# Tuning a minibinder against neuroglobin

The target is neuroglobin from Symsagittifera roscoffensis.

Target sequence: MATLEAMQVSEEQQSLIMEDVQVLLPNYDDFVEDVLQQFMEENPETFQIFPWADASKTAKEMRSHPRFKSHAKSIGKVISDCLVDLNGVKKHEPKLSSLGAMHTKKKVPTELFGKLGGCILTQVVKRVSEAKWSEEKKEAWLKAYGIITVMVTE

Starting binder sequence: QMPAEELIRSVREFIKEFREQPGSEESKYQLLRYKAMVYKARRDSKVSPKKRKKLRKLLKKLQELARKILEKQQ

In silico complex, binder last:
């Protein structure tokens, strides 16, 4: 039902998203690592889905692992690629961009992508502050995440 | 906050430099920074209509460069 063509981000929505992106960029790697850590903490089945994860350790302990960091960087690359041109994503051959992301997520059930989006939202809100968060920003980020989800699933 | 005239000049310089080093990850993050600054400047009531129009044109150019970054990533 919702395709990339149907998921246009308005100029106002892009402005709201870019305001938050400016806050994220100085510590972007930490933002993405926080997202991945939260995702694994809230979804323990990820320890069996990610072949590098060690089920005898906590997600926090896994954070220092090189494969955790490289996976976080892969997630971060997909997010930033989508953010750089949210309305232009439909015009790119998604095979090349999503092929890199699909190598990391092909074993991830579709339900878990919804959970990852929730983690992204949580970490954005945490950094922007709840006092500056709004329903308009939430709507803008949910649309952006919908675009990101299409890029990583198909 | 960077004055709009200085921002316009800086974005133009970035576009020129991009053509020398297109498609780098560093270029992507700098593009995101300028895109954010341009959106902020467009909302600033102290920015003249002529400068706001220049910023809109520069935003379109930044969006064109974004597509080139995504096309070069393999």
């Amino acid at each position: 039902m919702a395709t990339l063509e149907a998921m246009q981000v308005s100029e106002e929505q892009q402005s709201l998203i870019m305001e938050d992106v400016q806050v994220l960029l100085p510590n972007y790697d930490d933002f993405v690592e926080d997202v991945l850590q939260q995702f694994m903490e809230e979804n323990p089945e990820t320890f069996q889905i990610f072949p590098w994860a060690d089920a005898s350790k906590t997600a926090k302990e896994m954070r220092s692992h090189p494969r955790f960091k490289s996976h976080a960087k892969s997630i971060g690359k997909v997010i930033s690629d989508c953010l750089v041109d949210l309305n232009g994503v439909k015009k790119h051959e998604p095979k090349l961009s999503s092929l890199g992301a699909m190598h990391t997520k092909k074993k991830v059930p579709t339900e878990l992508f919804g959970k990852l989006g929730g983690c992204i939202l949580t970490q954005v809100v945490k950094r922007v502050s709840e006092a500056k968060w709004s329903e308009e920003k939430k709507e803008a980020w949910l649309k952006a995440y919908g675009i990101i989800t299409v890029m990583v699933t198909e | 906050q960077m004055p709009a005239e200085e921002l316009i000049r800086s974005v133009r310089e970035f576009i020129k430099e991009f053509r020398e080093q297109p498609g780098s990850e560093e270029s992507k993050y700098q593009l995101l920074r300028y895109k954010a600054m341009v959106y902020k400047a467009r909302r600033d009531s102290k920015v003249s209509p002529k400068k706001r129009k220049k910023l809109r044109k520069l935003l379109k150019k930044l969006q064109e460069l974004a597509r080139k970054i995504l096309e070069k990533q393999q």

All structures and changes in binding described here are computational predictions, not experimental observations.

## The interface around target Glu11 and Asp85

The first variant carries R42L and R67H. Binder Arg42 forms a salt bridge with target Glu11, while binder Arg67 only grazes target Asp85 and His92. The variant ranks higher and becomes the running best. Leu42 makes no lasting contact, but His67 hydrogen-bonds to target Asp85 and rests against target Lys91. The salt bridge appears dispensable, though either mutation could account for the gain.

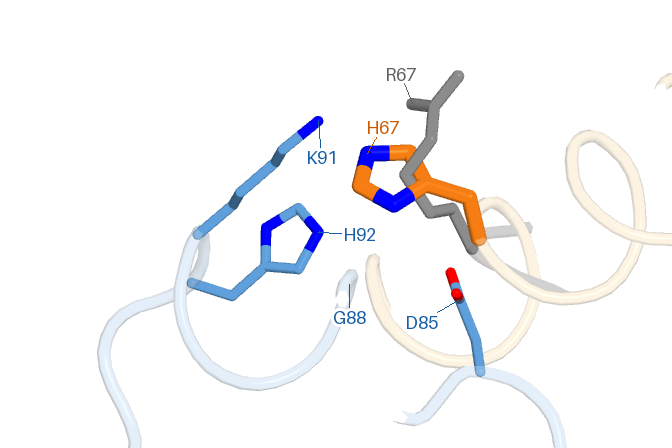
R67H near target Asp85, Lys91 and His92, with the old side chain gray, the new one orange and target residues blue. Each close-up shows one of several predicted models, with close polar atoms joined by dashes; the description keeps to bonds found in a majority of the models.

Next come Y39F and A66E. Binder Tyr39 hydrogen-bonds to target Glu11 and Gln14 and lies against Gln14, Ser15 and Met18; binder Ala66 sits against target Val84 and Asp85. The pair is predicted to be severely damaging, and no reliable binding arrangement emerges. A glutamate at 66 may crowd Val84 and repel Asp85, although the tyrosine hydroxyl is lost too.

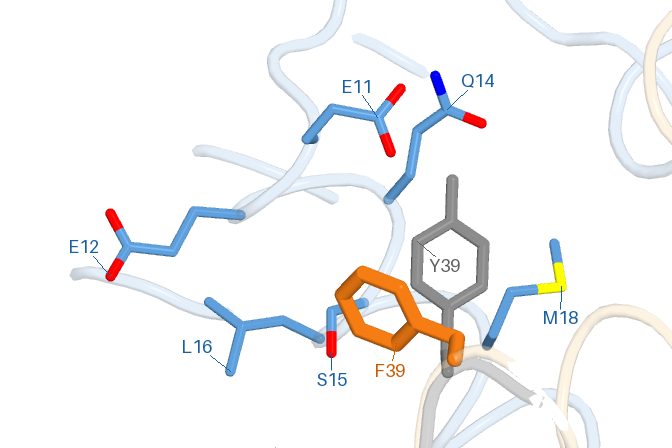
Y39F, overlaid on the earlier design's pose, near target Glu11, Gln14, Ser15 and Met18.

Q63D and A66P change that same alanine and binder Gln63, which skims target Glu11, Gln14 and Asp85. This variant ranks lower. Pro66 keeps alanine's contacts and binder Arg56 gains a salt bridge to target Glu11, but binder Tyr39 and Leu70 lose contacts. Proline probably strains the binder's third helix, and Asp63 puts a like charge near target Asp85.

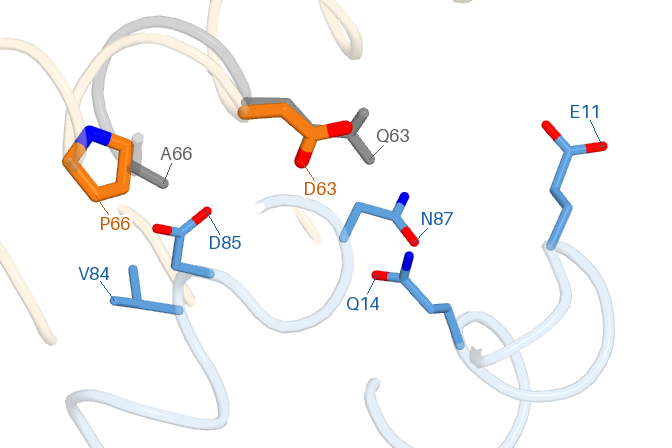
A66P and Q63D with target Glu11, Gln14, Val84 and Asp85.

## The face of the binder's second helix

K28N, L31V and K72R arrive together. Binder Lys28 forms a salt bridge with target Asp81, hydrogen-bonds to Ser80 and leans on Val84. Binder Leu31 also meets Val84, while binder Lys72 has no regular partner. The combination is computed to be unfavorable. Val31 still touches Val84, but Asn28 scarcely reaches Asp81, suggesting that lysine's length and charge matter here.

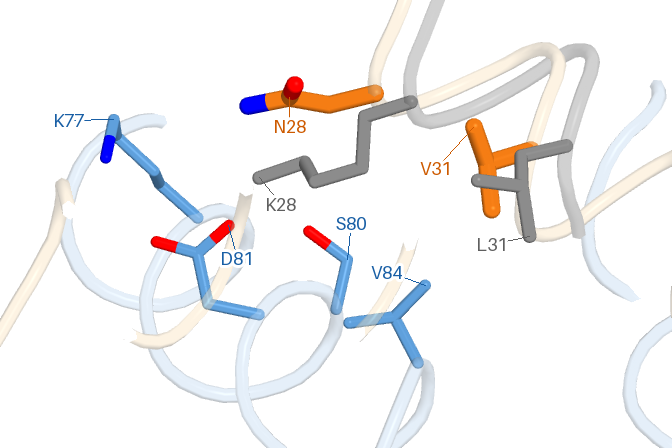
K28N and L31V with target Lys77, Ser80, Asp81 and Val84.

Y39F and H67S remove the binder groups that hydrogen-bond to target Glu11 and Gln14, and to target Asp85, respectively. The pair is predicted to be tolerated, leaving the running best unchanged. Phe39 preserves the ring's packing, Ser67 hydrogen-bonds to target Lys91, and binder Arg56 pairs with Glu11. The hydroxyl thus seems optional, which points to A66E as the likelier problem earlier.

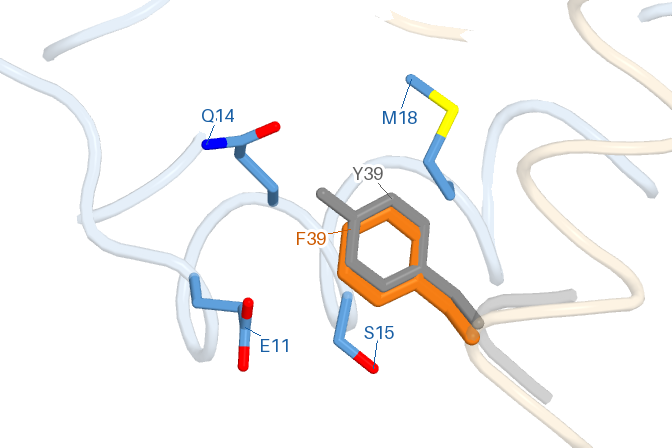
Y39F with target Glu11, Gln14, Ser15 and Met18.

Another variant combines L32I, Y39F and K40Y. Binder Leu32 nestles among target Met18, Leu25, Leu83 and Val84; binder Tyr39 bonds to target Glu11 and Gln14, and binder Lys40 brushes target Gln22. It ranks lower. Ile32 trades target Met18 for Ser80, Phe39 lacks the hydrogen bonds, and Tyr40 remains peripheral. Isoleucine branches closer to the backbone and may fit this hydrophobic patch less well, a cost that new polar contacts elsewhere apparently do not cover.

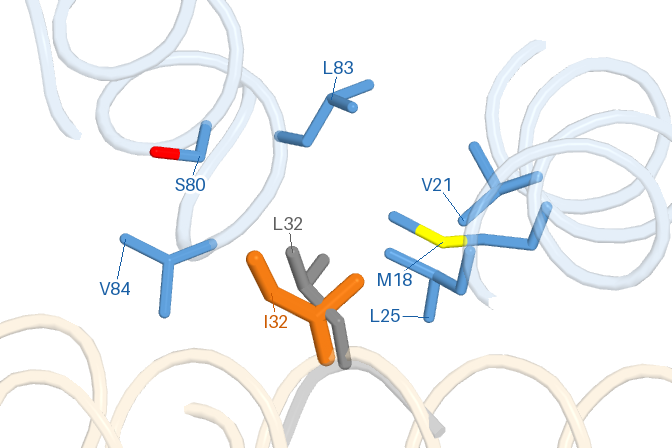
L32I with target Met18, Leu25, Ser80, Leu83 and Val84.

E25D and A36Y alter binder Glu25, which pairs with target Lys77 but lies near the like-charged Asp81, and binder Ala36, which touches target Met18 and Gln22. The result is computed to be strongly unfavorable. Asp25 disengages, and although Tyr36 additionally reaches target Glu19, binder Tyr39 and Arg43 lose hydrogen bonds to target Glu11 and Ser15. The large ring may push its neighbors out of position.

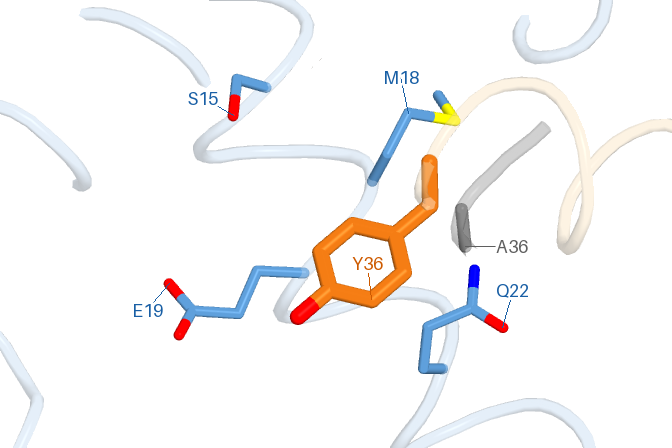
A36Y with target Ser15, Met18, Glu19 and Gln22.

A36L, A66Q and K72R replace the binder's alanine against target Met18 and Gln22, its alanine against target Val84 and Asp85, and its unengaged Lys72. This variant ranks far lower. It cannot be placed reliably on the target, so contacts offer no explanation, but longer side chains at both close approaches could hold the surfaces apart.

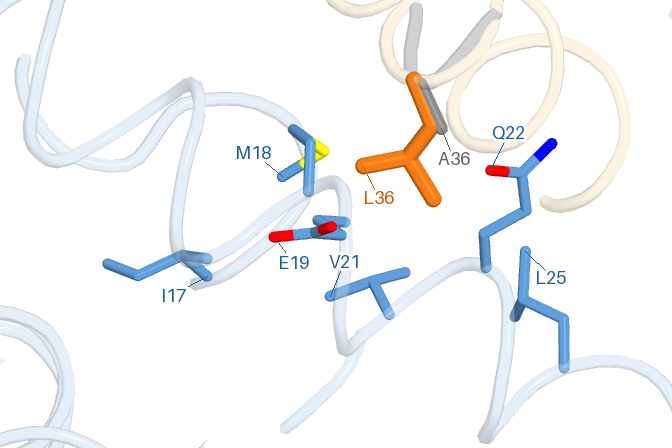
A36L, overlaid on the earlier design's pose, near target Met18, Val21 and Gln22.

With L32Y, K35F and R43Q, the changes fall on binder Leu32 in the hydrophobic patch, binder Lys35, which hydrogen-bonds to the backbone of target Val84, and binder Arg43, which bonds to target Ser15. The set is predicted to be highly damaging, and the complex is left uncertain. The rings may be too bulky, and phenylalanine cannot supply lysine's hydrogen bond.

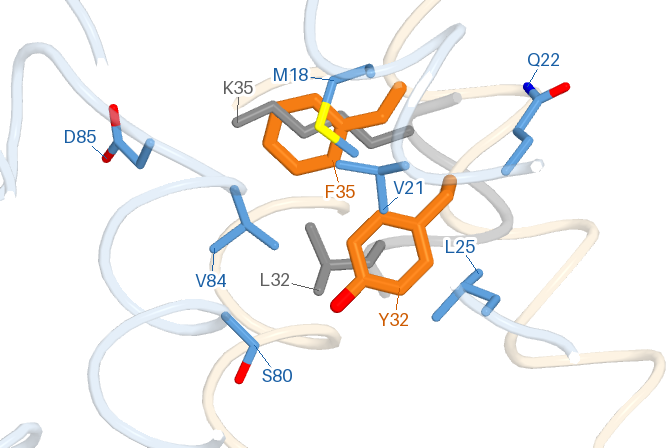
L32Y and K35F with target Met18, Leu25 and Val84.

E25D, A36R and Y39H alter the binder's salt bridge to target Lys77, its close contact with target Met18 and Gln22, and its hydrogen bonds to target Glu11 and Gln14. The variant ranks far lower, with no dependable structure of the complex. Crowding by Arg36 is plausible, but its effect cannot be separated from the others.

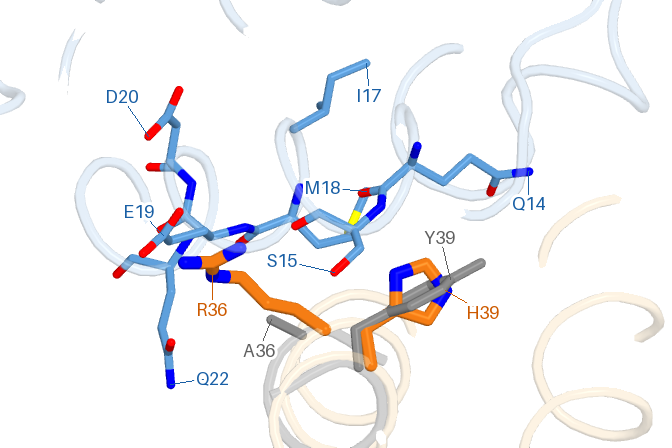
Y39H and A36R, overlaid on the earlier design's pose, near target Gln14, Ser15, Met18 and Gln22.

Y29Q and L32F change binder Tyr29, which lies against target Tyr28 and Ser80, and the leucine in the hydrophobic patch. Together they are computed to be very unfavorable. No trustworthy placement results; perhaps phenylalanine overfills the leucine's space while glutamine offers Tyr28 too little nonpolar surface.

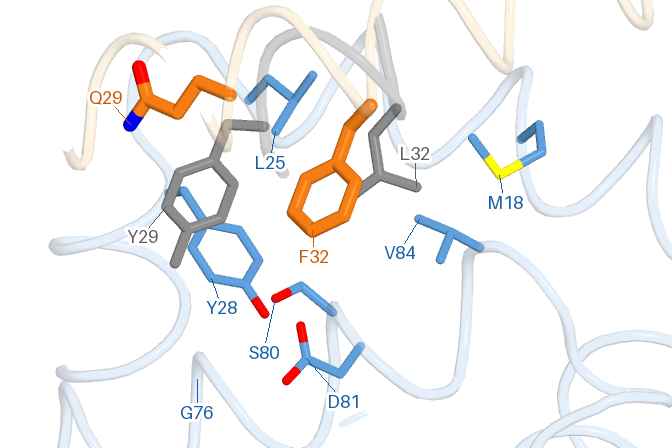
L32F and Y29Q with target Met18, Leu25, Tyr28, Ser80 and Val84.

## The binder's third helix and its neighbors

L32I, A66T and L70W involve that same leucine, binder Ala66 beside target Val84 and Asp85, and binder Leu70, which contacts target Asp81, Asp85, Val89 and His92. They are predicted to be severely damaging, and the binder's position becomes unclear. Added bulk on the third helix may compound a poorer fit at 32.

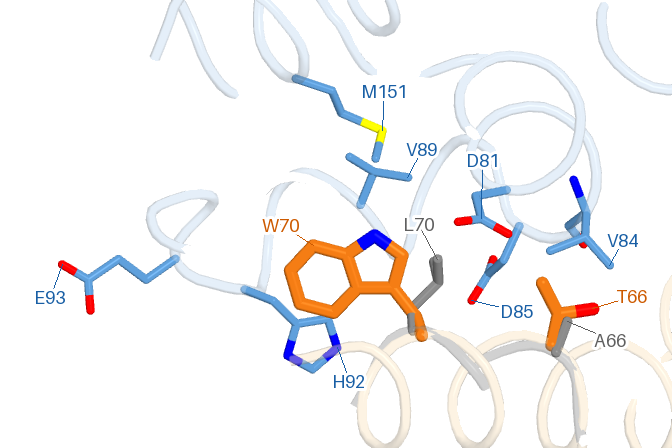
L70W and A66T, overlaid on the earlier design's pose, near target Asp81, Val84, Asp85 and His92.

A66L and L70I replace the same third-helix residues, both in contact with target Asp85. This variant ranks lower. Leu66 touches only target Val84, while Ile70 meets target Asp81, Val84 and Glu93. Binder Lys28 and Leu31 lose their packing against Val84, suggesting that a larger residue at 66 shifts the neighboring helix.

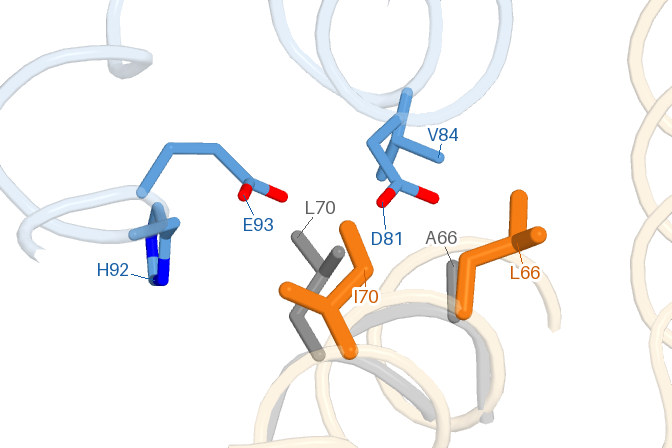
L70I and A66L, with the old binder overlaid on the new pose, near target Asp81, Val84, His92 and Glu93.

M37T and H67R change binder Met37, at the fringe of target Gln22, and binder His67, which engages target Asp85 and Lys91. The variant ranks about level and is not kept. Thr37 hydrogen-bonds to Gln22 and Arg67 forms a salt bridge with Asp85, while binder Leu70 loses its contact there. The gains and losses may cancel, and histidine does not appear essential at 67.

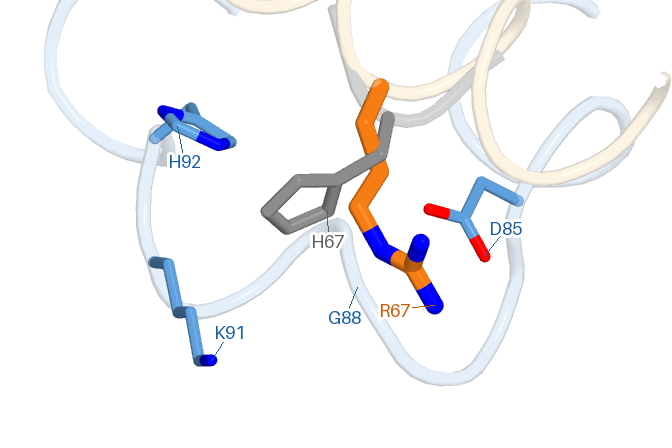
H67R with target Asp85, Lys91 and His92.

Y29M, L70V and Q73L follow. Binder Tyr29 meets target Tyr28 and Ser80, binder Leu70 meets target Asp81, Asp85, Val89 and His92, and binder Gln73 has no persistent contact. The set is predicted to be advantageous and joins the running best. Met29 retains tyrosine's partners, Val70 only skims Asp81 and Asp85, and Leu73 grazes target Lys77. These contacts do not explain the gain.

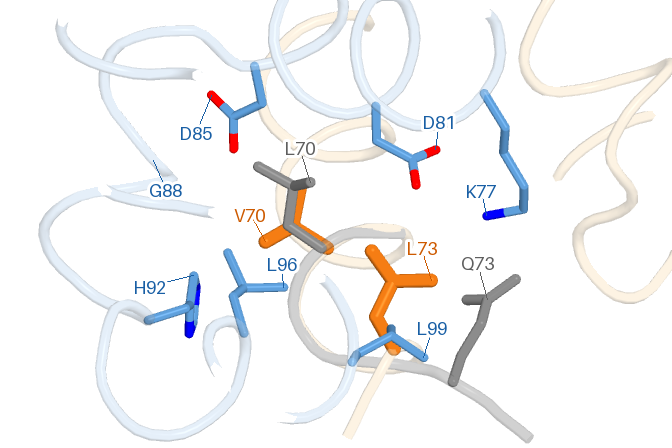
L70V and Q73L with target Lys77, Asp81, Asp85 and His92.

## The hydrophobic patch and its rim

A36V and E71K replace binder Ala36, against target Met18 and Gln22, and binder Glu71, which brushes target His92. The variant ranks higher, and both mutations are carried forward. Val36 adds target Val21 to alanine's contacts, Lys71 has no stable partner, and binder Arg33 eases off target Leu25. Valine plausibly fills a small space where tyrosine, leucine and arginine fit poorly, though the charge reversal at 71 may contribute.

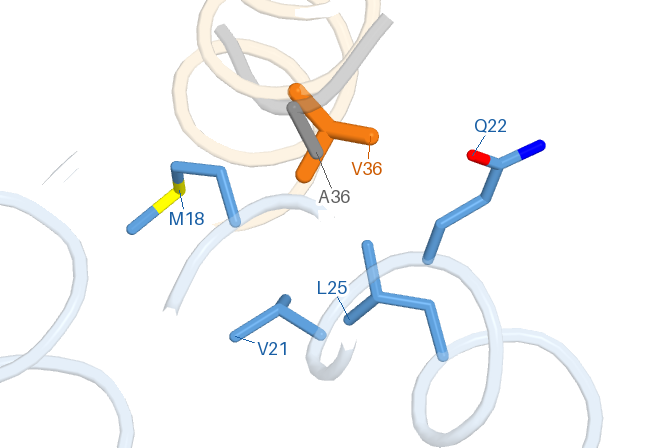
A36V with target Met18, Val21, Gln22 and Leu25.

In the variant with K28R, R33Y and R43D, the residues replaced are binder Lys28, engaging target Lys77, Ser80, Asp81 and Val84; binder Arg33, just reaching target Leu25; and binder Arg43, contacting target Ser15 and Glu19. It is computed to be strongly unfavorable and yields no convincing complex. Asp43 could repel Glu19, and arginine may not reproduce lysine's fit at 28.

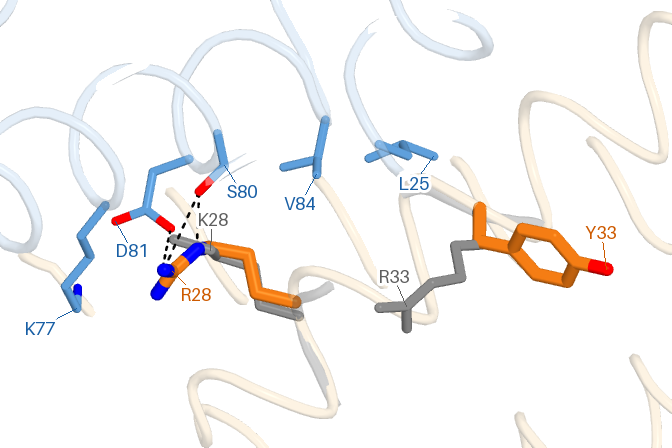
K28R and R33Y with target Leu25, Lys77, Ser80, Asp81 and Val84.

E25A and L32F change binder Glu25, resting against target Lys77 near Asp81, and binder Leu32, now surrounded by target Met18, Val21, Leu25, Leu83 and Val84. The pair ranks far lower, and its binding geometry is unresolved. Every variant with a ring at 32 fares this way, suggesting a size limit, although none changes that position alone.

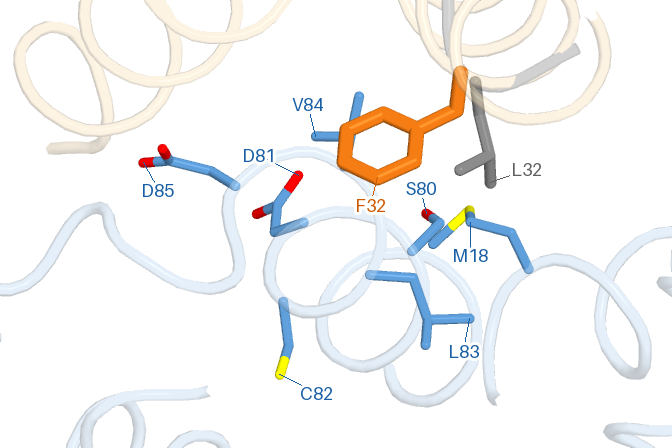
L32F, overlaid on the earlier design's pose, near target Met18, Ser80, Leu83 and Val84.

## The interface as a whole

The overall best design carries Y29M, A36V, R42L, R67H, L70V, E71K and Q73L. It ranks far higher than the start, and its interface is predicted with confidence.

Final binder sequence: QMPAEELIRSVREFIKEFREQPGSEESKMQLLRYKVMVYKALRDSKVSPKKRKKLRKLLKKLQELAHKIVKKLQ

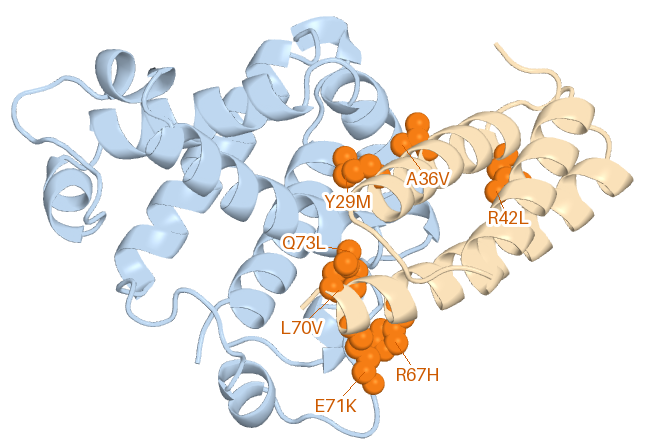
The final complex, with the target pale blue, the binder pale orange and side chains that differ from the start as orange spheres.

The predictions favor a helix that lays aliphatic side chains on the target's patch of Met18, Val21, Leu25, Leu83 and Val84: leucine at binder position 32, flanked by Leu31 and a compact Val36. Around this core, they favor binder Lys28 for target Ser80 and Asp81, binder Lys35 for the backbone of target Leu83 and Val84, and binder Arg43 for target Ser15 and Glu19. Binder position 39 suits tyrosine and can accept phenylalanine, while methionine serves at 29 against target Tyr28. On the binder's third helix, the preference is for alanine at 66, a hydrogen-bonding residue at 67 and a modest side chain such as valine at 70.

The predictions disfavor rings or isoleucine at binder position 32, long or bulky residues at 36, proline or anything larger than alanine at 66, a short neutral residue at 28, and acidic groups facing target Asp85 or Glu19. Because every variant combines mutations, each of these preferences remains an inference.